The target is a spore coat protein from Clostridium, possibly a single domain of it. Its binding site is a broad, mostly helical surface, with hydrophobic patches bordered by lysines and arginines.

Target sequence: MYFEDVESCFVNYLESKKIFKVKEFDNTIKYKDISIDNIKEQMFIISEFHRRTLKYSGIMNKRLYNNIGKEVEQYRVYTKKLKKYLDRVEKLQNKTIFQEKLNQIGKKYLIRAESCMDNLDKNSYTDLIIRSMKRVEMCLRNTYFNNLRKKRDIEVIDIQGCCYNMVEMDAVYFLNRIKGKA

The starting design is a 73-residue minibinder with three helices: SLLDKLDDLLDELMERNPRNPAYALVALVLLGWIAADASDDDDDDDDDDDDELVEYIEAAVEVAAEYYEDYED

A model of the two together, with the target as the first chain:
Amino acid sequence: MYFEDVESCFVNYLESKKIFKVKEFDNTIKYKDISIDNIKEQMFIISEFHRRTLKYSGIMNKRLYNNIGKEVEQYRVYTKKLKKYLDRVEKLQNKTIFQEKLNQIGKKYLIRAESCMDNLDKNSYTDLIIRSMKRVEMCLRNTYFNNLRKKRDIEVIDIQGCCYNMVEMDAVYFLNRIKGKA
Amino acid sequence: SLLDKLDDLLDELMERNPRNPAYALVALVLLGWIAADASDDDDDDDDDDDDELVEYIEAAVEVAAEYYEDYED
């Protein structure tokens, strides 16, 4: 099986880096028990995964999707669409209550999102893109407690999301999961 | 609000360490939360929960900052 042989090679690659795919964890931390120490420890494990998987070429192995820069690009698209919609709503003579509230709230979010993207452009984002390409950085995508841990070695359950991306995105995915559980 | 607290953290990080890639982490988190929370009604009035989330992000930033030092060499 062409597809399955490529997956096995990728698992073997990870094992050569002391990253072991397992079927399940015997326990996982519950949201109510999360602490600053757990966050720091998980961030350290995430960073260790990244350090161990630098320069993965995919020659004779699984070729990863390239997602470098795609999240910010998608946010730019969403922001443009939101702006178009709010401009149309602002021109309406008779707005519904929903349209009035959406216009007010949406403008606030639009200003925030544009400010964030402008700050990324001005300061370091291009440098991160270049670094990620030069080092050939890999993300796991699911970096939450239920998919990534370290006993003696690093263990992961689901590796299907692995892709080329700047390593900071794995921290973003982790923090998004923490907010989503709240 | 949580988004306001994240804006403040982002501003603070940019002023202290304008070249620190950790502020990009905070900005990307904020963008993701803005996109996911288009219909937020601001019912999350519990400042303790918001403060905890900000502390978690600060902890992640601290580790990420060390991570970058290891990579530059």
């Amino acid at each position: 099986m062409y597809f399955e042989d490529v997956e096995s090679c990728f698992v073997n690659y990870l094992e050569s880096k002391k990253i072991f795919k397992v079927k399940e964890f015997d326990n996982t931390i519950k949201y109510k028990d999360i602490s600053i120490d757990n966050i720091k420890e998980q961030m350290f494990i995430i960073s260790e995964f990244h350090r161990r998987t630098l320069k993965y070429s995919g020659i004779m192995n699984k070729r990863l999707y390239n997602n470098i820069g795609k999240e910010v690009e998608q946010y730019r698209v969403y922001t443009k669409k939101l702006k178009k919609y709010l401009d149309r709503v602002e021109k309406l003579q008779n707005k519904t209550i929903f349209q009035e509230k959406l216009n007010q709230i949406g403008k606030k979010y639009l200003i925030r999102a544009e400010s964030c993207m402008d700050n990324l452009d001005k300061n370091s984002y291009t440098d991160l893109i270049i670094r990620s390409m030069k080092r050939v950085e890999m993300c796991l995508r699911n970096t939450y407690f239920n998919n990534l841990r370290k006993k003696r070695d690093i263990e992961v359950i689901d590796i299907q999301g692995c892709c080329y991306n700047m390593v900071e995105m794995d921290a973003v995915y982790f923090l998004n999961r923490i907010k989503g559980k709240a | 609000s949580l988004l306001d607290k994240l804006d403040d953290l982002l501003d603070e990080l940019m002023e202290r360490n304008p070249r620190n890639p950790a502020y990009a982490l905070v900005a990307l988190v904020l963008l993701g939360w803005i996109a996911a929370d288009a219909s937020d009604d601001d019912d999350d009035d519990d400042d303790d929960d918001d403060d905890e989330l900000v502390e978690y992000i600060e902890a992640a930033v601290e580790v990420a900052a060390e991570y970058y030092e290891d990579y530059e060499d």

All structures and binding effects described here come from computation rather than measurement. Each mutant is compared with the baseline, the best design up to that point, and mutations always refer to the binder.

## Leu31Glu and Tyr71Asn

Leu31, in helix 2, sits against target Tyr75, Ala113, Cys116 and Met117, while Tyr71, in helix 3, rests on target Arg135. Changing them to glutamate and asparagine gives a far poorer predicted binder, with no reliable docking. Burying a carboxylate in a largely nonpolar patch is the likely cost, although Tyr71Asn may contribute.

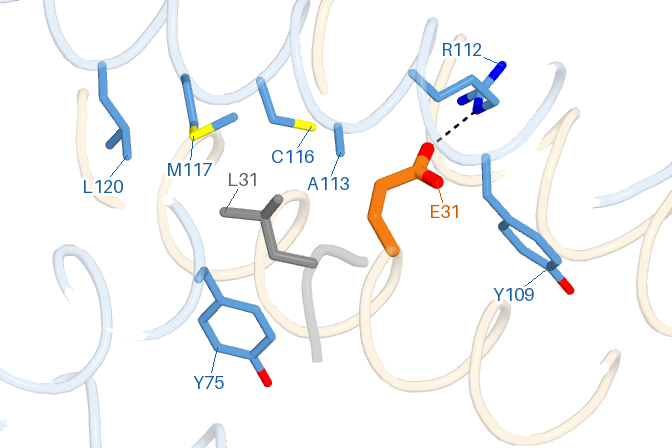
Leu31Glu, with the old side chain in gray, the new one in orange, and target residues including Tyr75, Ala113, Cys116 and Met117 in blue. Throughout, dashed lines are the polar contacts of just the one model drawn; the text follows the consensus of the predictions, so the two can differ.

## Val29Lys

Lysine replaces a helix 2 valine that contacts target Val172 and Leu175. The mutant ranks lower and cannot be placed with confidence. Those two aliphatic side chains presumably offer nothing to compensate for taking a charge out of water.

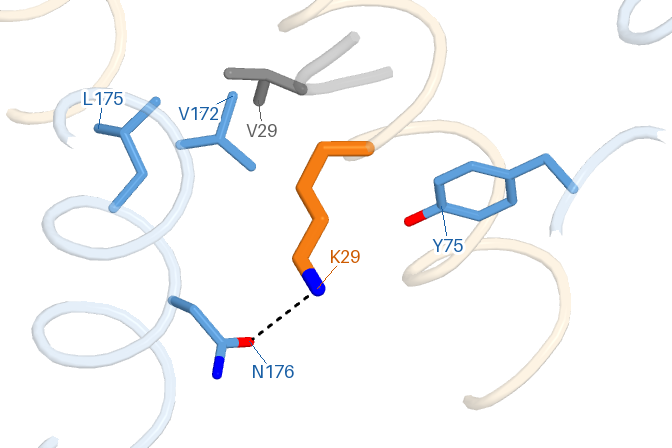
Val29Lys beside target Tyr75, Val172, Leu175 and Asn176.

## Ala60Leu

Ala60, in helix 3, faces target Met43 and Leu175. Enlarging it to leucine is predicted to be harmful, and no dependable complex emerges. The chemistry suits these neighbours, so I suspect leucine simply reaches too far for the space.

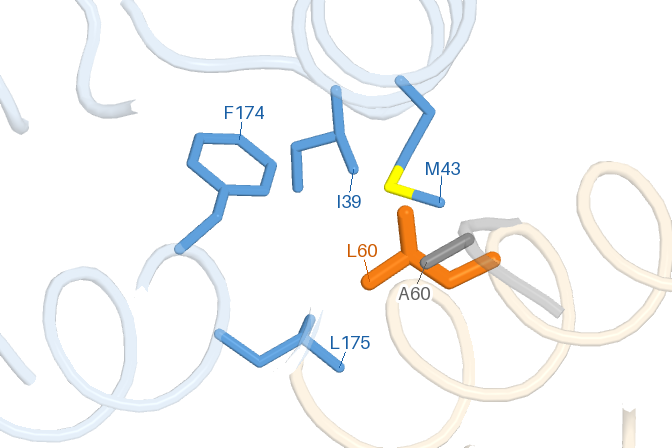
Ala60Leu among target Ile39, Met43, Phe174 and Leu175.

## Asp7Gly and Ala59Val

Asp7, in helix 1, forms a salt bridge with target Arg112, and Ala59, in helix 3, touches target Ile36 and Lys40. The two mutations are predicted to be tolerated, ranking about level, and the starting design remains the baseline.

Gly7 only grazes Arg112, while Val59 keeps both partners. Binder Glu55 and Tyr71 pick up target Ile36 and His50, respectively, but binder Glu62 and Val63 lose target Lys40. The gains and losses may roughly cancel.

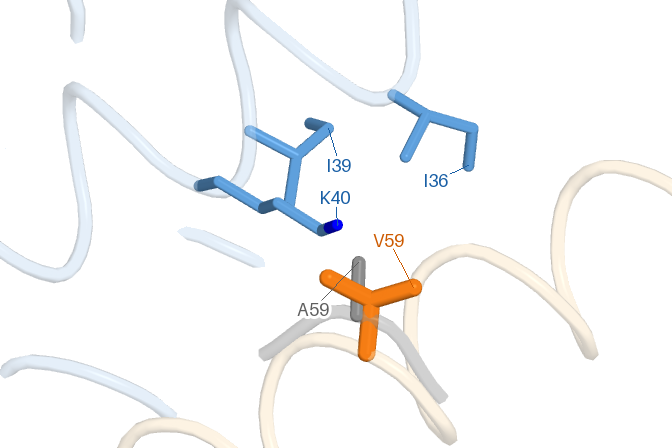
Ala59Val next to target Ile36, Ile39 and Lys40.

## Ala59Tyr and Tyr67Phe

Here Ala59, against target Ile36 and Lys40, becomes tyrosine, and Tyr67, farther along helix 3 against target Ser47, loses its hydroxyl. This is a poorer predicted binder, and its placement is uncertain. A ring may be too bulky where valine fits, or the hydroxyl may matter; the pair cannot separate these possibilities.

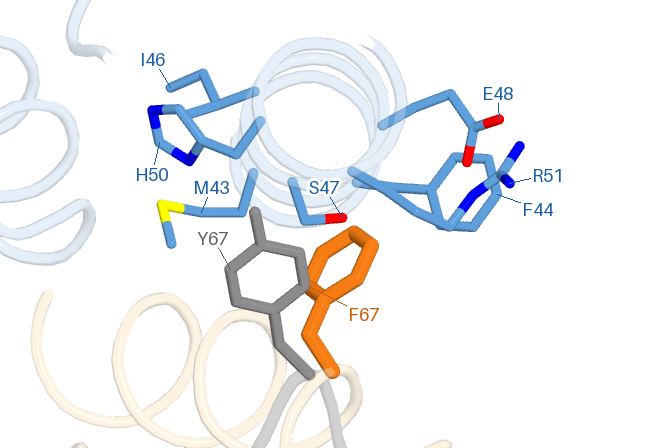
Tyr67Phe laid onto the earlier design's pose, near target Met43, Phe44, Ser47 and Arg51.

## Leu28Ile

Leu28, in the middle of helix 2, meets target Met169 and Val172. With isoleucine there, the design ranks higher and becomes the baseline. Ile28 retains both contacts and adds target Val72, while binder Tyr23 gains target Leu120. Since size and hydrophobicity hardly change, the shifted branch probably fits the surface better.

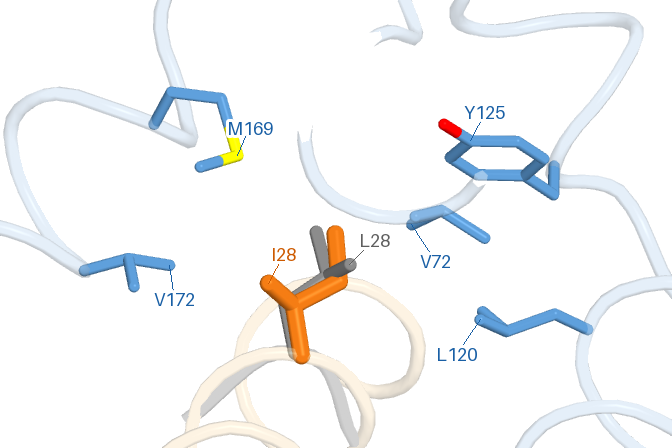
Leu28Ile with target Val72, Leu120, Tyr125, Met169 and Val172.

## Ile57Leu

Ile57, in helix 3, leans on target Leu175. Swapping it for leucine is predicted to be damaging. The new side chain scarcely reaches Leu175, suggesting that this contact depends on isoleucine's branch close to the backbone.

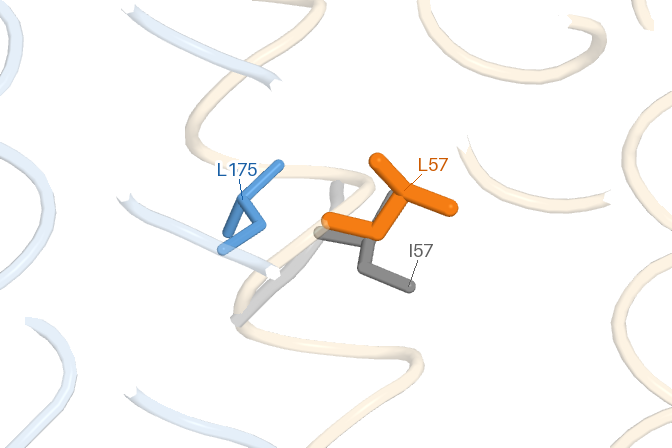
Ile57Leu opposite target Leu175.

## Leu3Ile and Ile34Ala

Binder Leu3, in helix 1, and binder Ile34, in helix 2, both cover target Tyr109 and Arg112. The double mutant ranks lower. Ile3 keeps only Arg112, and Ala34 has no lasting contact. Binder Asp37 and Ala38 also leave Tyr109, and binder Tyr23 leaves target Leu120. Uncovering the Tyr109 ring is a plausible cause, to which either mutation could contribute.

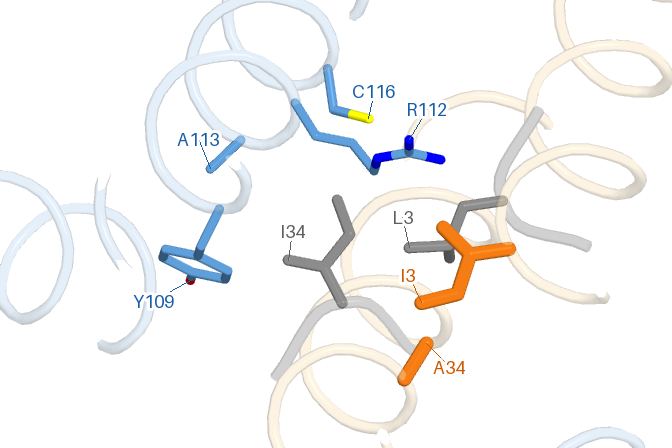
Ile34Ala and Leu3Ile near target Tyr109, Arg112, Ala113 and Cys116.

## Leu3Val and Tyr67Ile

Leu3 contacts target Tyr109 and Arg112, and in this baseline Tyr67 spans target Phe44, Ser47 and Arg51. Shortening both is predicted to be harmful. Val3 loses Tyr109 and Ile67 loses Arg51, while binder Tyr68 gives up its contact with Ser47 and its hydrogen bond to target His50. Reduced reach at either position could account for the result.

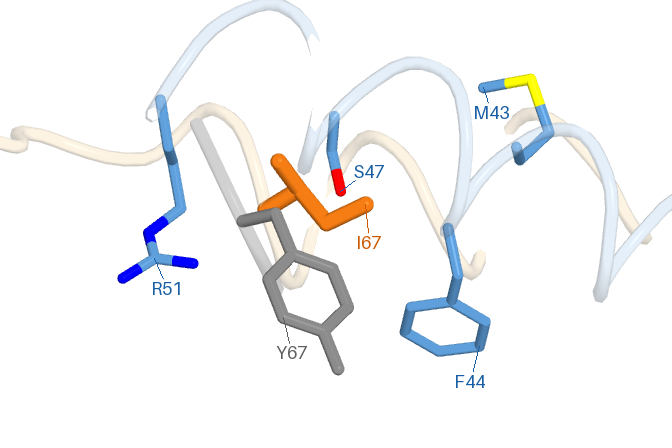
Tyr67Ile beside target Met43, Phe44, Ser47 and Arg51.

## Trp33Leu and Tyr71Trp

Trp33, in helix 2, hydrogen-bonds to target Asn176 and lies along target Lys179, whereas Tyr71 now has no stable partner. The mutant is a poorer predicted binder. Leu33 merely brushes Asn176, Trp71 finds no steady contact, and binder Val29 loses target Leu175. Removing the indole at position 33, both a broad surface and a hydrogen-bond donor, seems the likelier cause, though it is not tested alone.

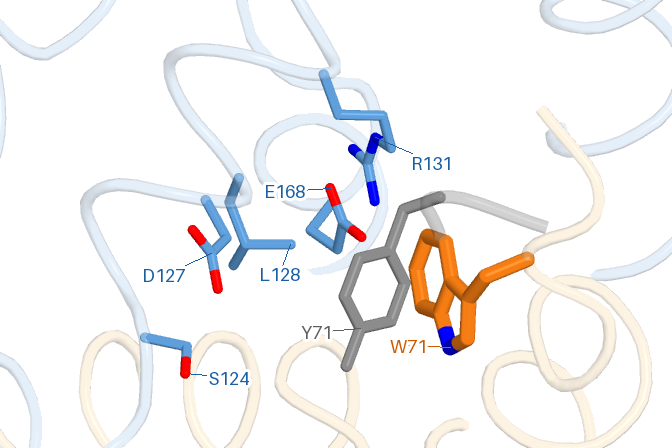
Tyr71Trp with target Asp127, Leu128, Arg131 and Glu168.

## Asn17Ala and Glu52Arg

Neither Asn17, in helix 1, nor Glu52, in helix 3, consistently touches the target. Together, the mutations are predicted to be advantageous, and both are carried forward.

Ala17 lightly touches target Asn119 and Asn123, and Arg52 just reaches target Tyr31 and Lys32. The binder also shifts: its Leu10 meets target Arg112, its Asp11 replaces Asp4 in a salt bridge to that arginine, and its Met14 gains target Cys116, while Leu3 disengages. The faint direct contacts do not explain the gain, which may come from this reseating.

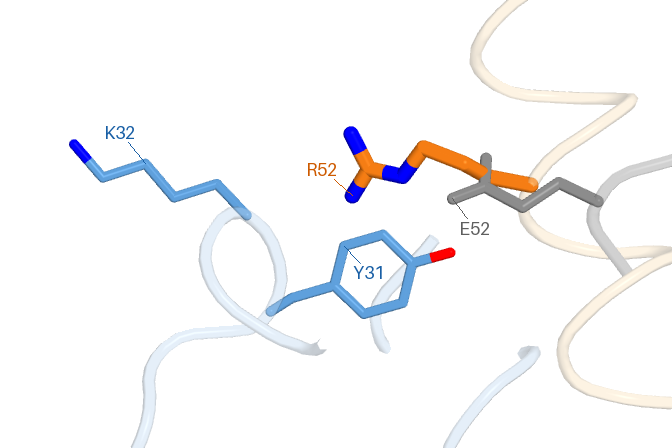
Glu52Arg near target Tyr31 and Lys32.

## Tyr56Asn

Tyr56, in helix 3, nestles among target Tyr31, Ile34, Ile36, Ile39 and Ile178 and hydrogen-bonds to the backbone of target Ile34. The asparagine mutant ranks far lower, with no convincing bound arrangement. Asparagine is probably too short and polar to fill this pocket or reproduce that bond.

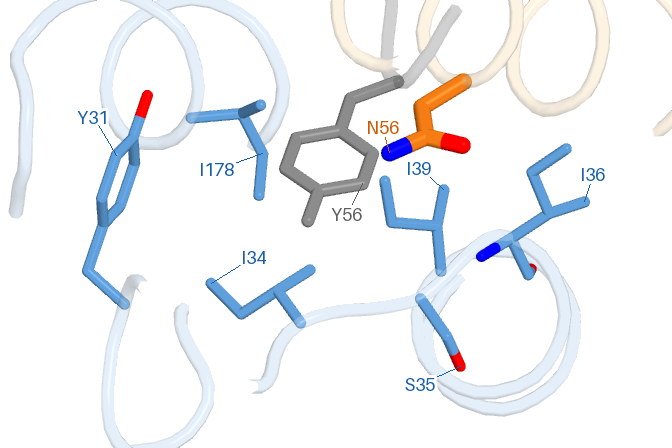
Tyr56Asn among target Tyr31, Ile34, Ile36, Ile39 and Ile178.

## Ala60Val

Ala60 now contacts target Met43, Phe174 and Leu175. Valine here is predicted to be helpful and joins the baseline. It keeps all three partners and adds target Ala171. Elsewhere, binder Ala17 settles on target Asn123 and binder Glu62 pairs with target Lys40, while binder Leu10 loses target Arg112. The pocket appears to have room for valine but not leucine, although leucine was tried on an earlier baseline.

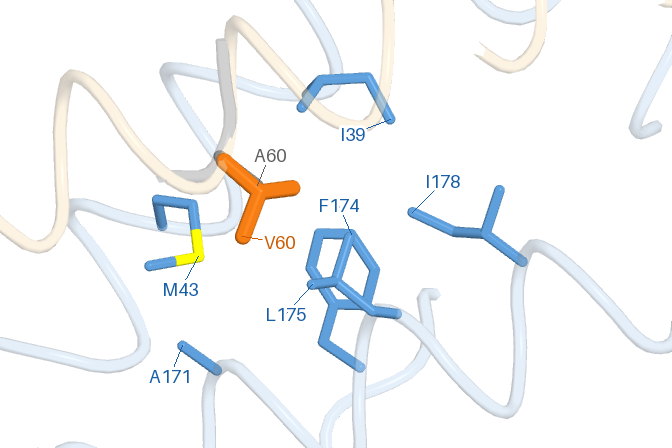
Ala60Val surrounded by target Met43, Ala171, Phe174 and Leu175.

## Pro18Gly and Val26Leu

Pro18, at the end of helix 1, touches target Asn123, and Val26, in helix 2, touches target Leu175. The pair of mutations ranks lower. Both contacts become marginal, and Leu26 only skims target Val172. Binder Leu25 trades target Leu120 and Tyr125 for Met169, while binder Leu10 and Trp33 gain some packing. Glycine may loosen the end of the helix, or the longer leucine may displace helix 2.

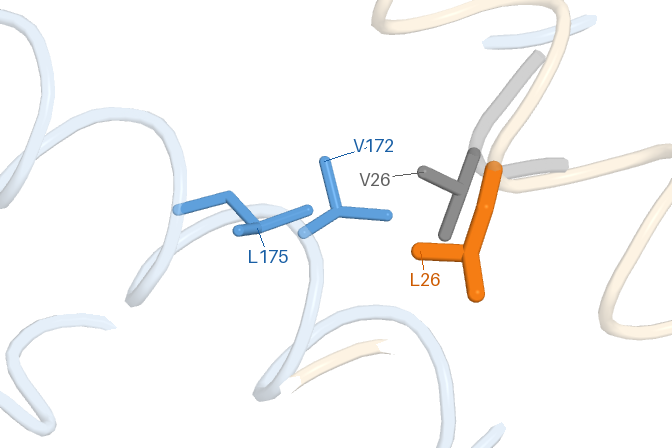
Val26Leu beside target Val172 and Leu175.

## Leu31His and Ala35Val

In this baseline Leu31 lies against target Tyr109, Arg112 and Ala113, and Ala35, one turn along helix 2, hardly reaches Tyr109. The mutant is a better predicted binder, and both mutations are kept.

His31 preserves those contacts and adds hydrogen bonds to target Tyr75 and the Tyr109 backbone, while Val35 now rests on Tyr109. Binder Asp7 gains a backbone hydrogen bond with Arg112, binder Ile28 exchanges target Met117 for Cys116, and the binder's Glu62 salt bridge is lost. Unlike glutamate, histidine can probably satisfy polar groups here without burying a charge, but valine may share the credit.

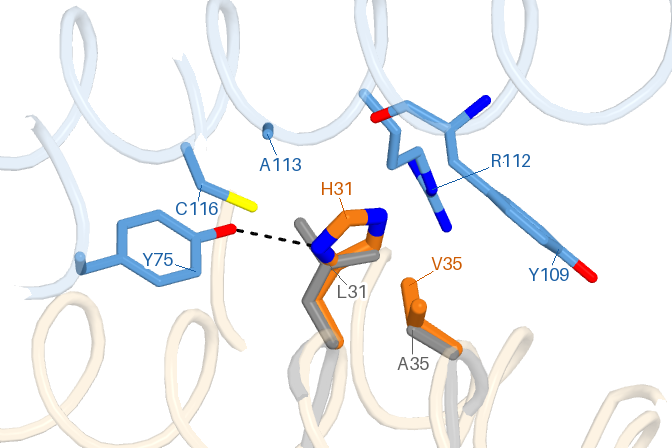
Leu31His and Ala35Val with target Tyr75, Tyr109, Arg112 and Ala113.

## Ile57Lys

Ile57 still rests on target Leu175. Lysine in its place is predicted to be severely damaging. Lys57 keeps the contact and even hydrogen-bonds to the Leu175 backbone, but binder Val26 loses that residue. Binder Leu25 moves from target Leu120 and Tyr125 to Leu128 and Met166, and binder Ala22 gains target Glu168. A charge in hydrophobic surroundings and the rearranged helix 2 contacts likely outweigh the new bond.

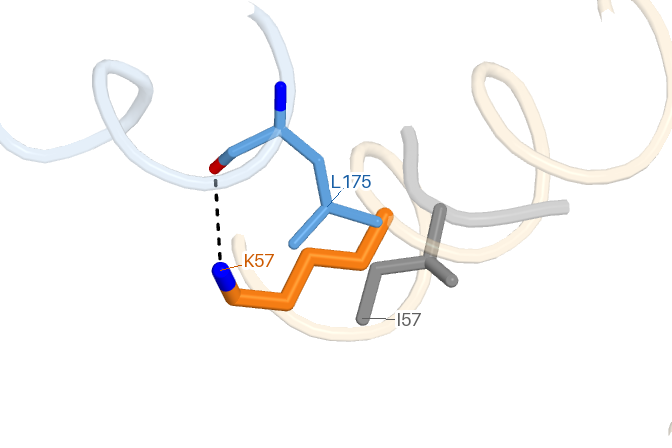
Ile57Lys against target Leu175.

## The resulting design

The best design ranks far above the start and carries Asn17Ala, Leu28Ile, Leu31His, Ala35Val, Glu52Arg and Ala60Val. Its interface is predicted with confidence.

Final sequence: SLLDKLDDLLDELMERAPRNPAYALVAIVLHGWIVADASDDDDDDDDDDDDRLVEYIEAVVEVAAEYYEDYED

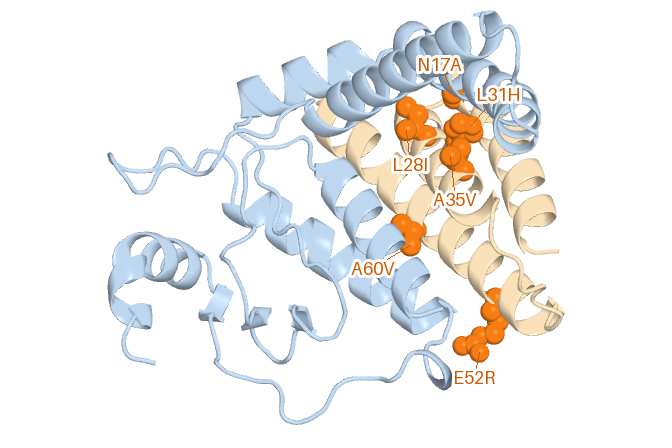
The whole final complex, with the target in pale blue, the binder in pale orange, and side chains that differ from the start as orange spheres.

## What this target wants

The predictions favor a closely fitted hydrophobic face on binder helices 2 and 3, rich in beta-branched side chains. In the final model, Ile28 meets target Tyr75, Cys116 and Leu120, Val29 meets target Val172, and Val26, Ile57 and Val60 gather around target Leu175.

They also favor rings that both pack and hydrogen-bond. The clearest is binder Tyr56 in the target's isoleucine-lined pocket; His31, Trp33 and Tyr67 are supported only by paired mutations. At the rim, the preferred design covers target Tyr109 with Val35, pairs helix 1 aspartates with target Arg112, and bonds Arg52 to the backbone of target Tyr31 and Lys32.

The predictions argue against lysine at binder positions 29 and 57, leucine at 57 and 60, a small polar residue at 56, and probably a negative charge at 31. Within this hydrophobic face, shape seems to matter more than added bulk.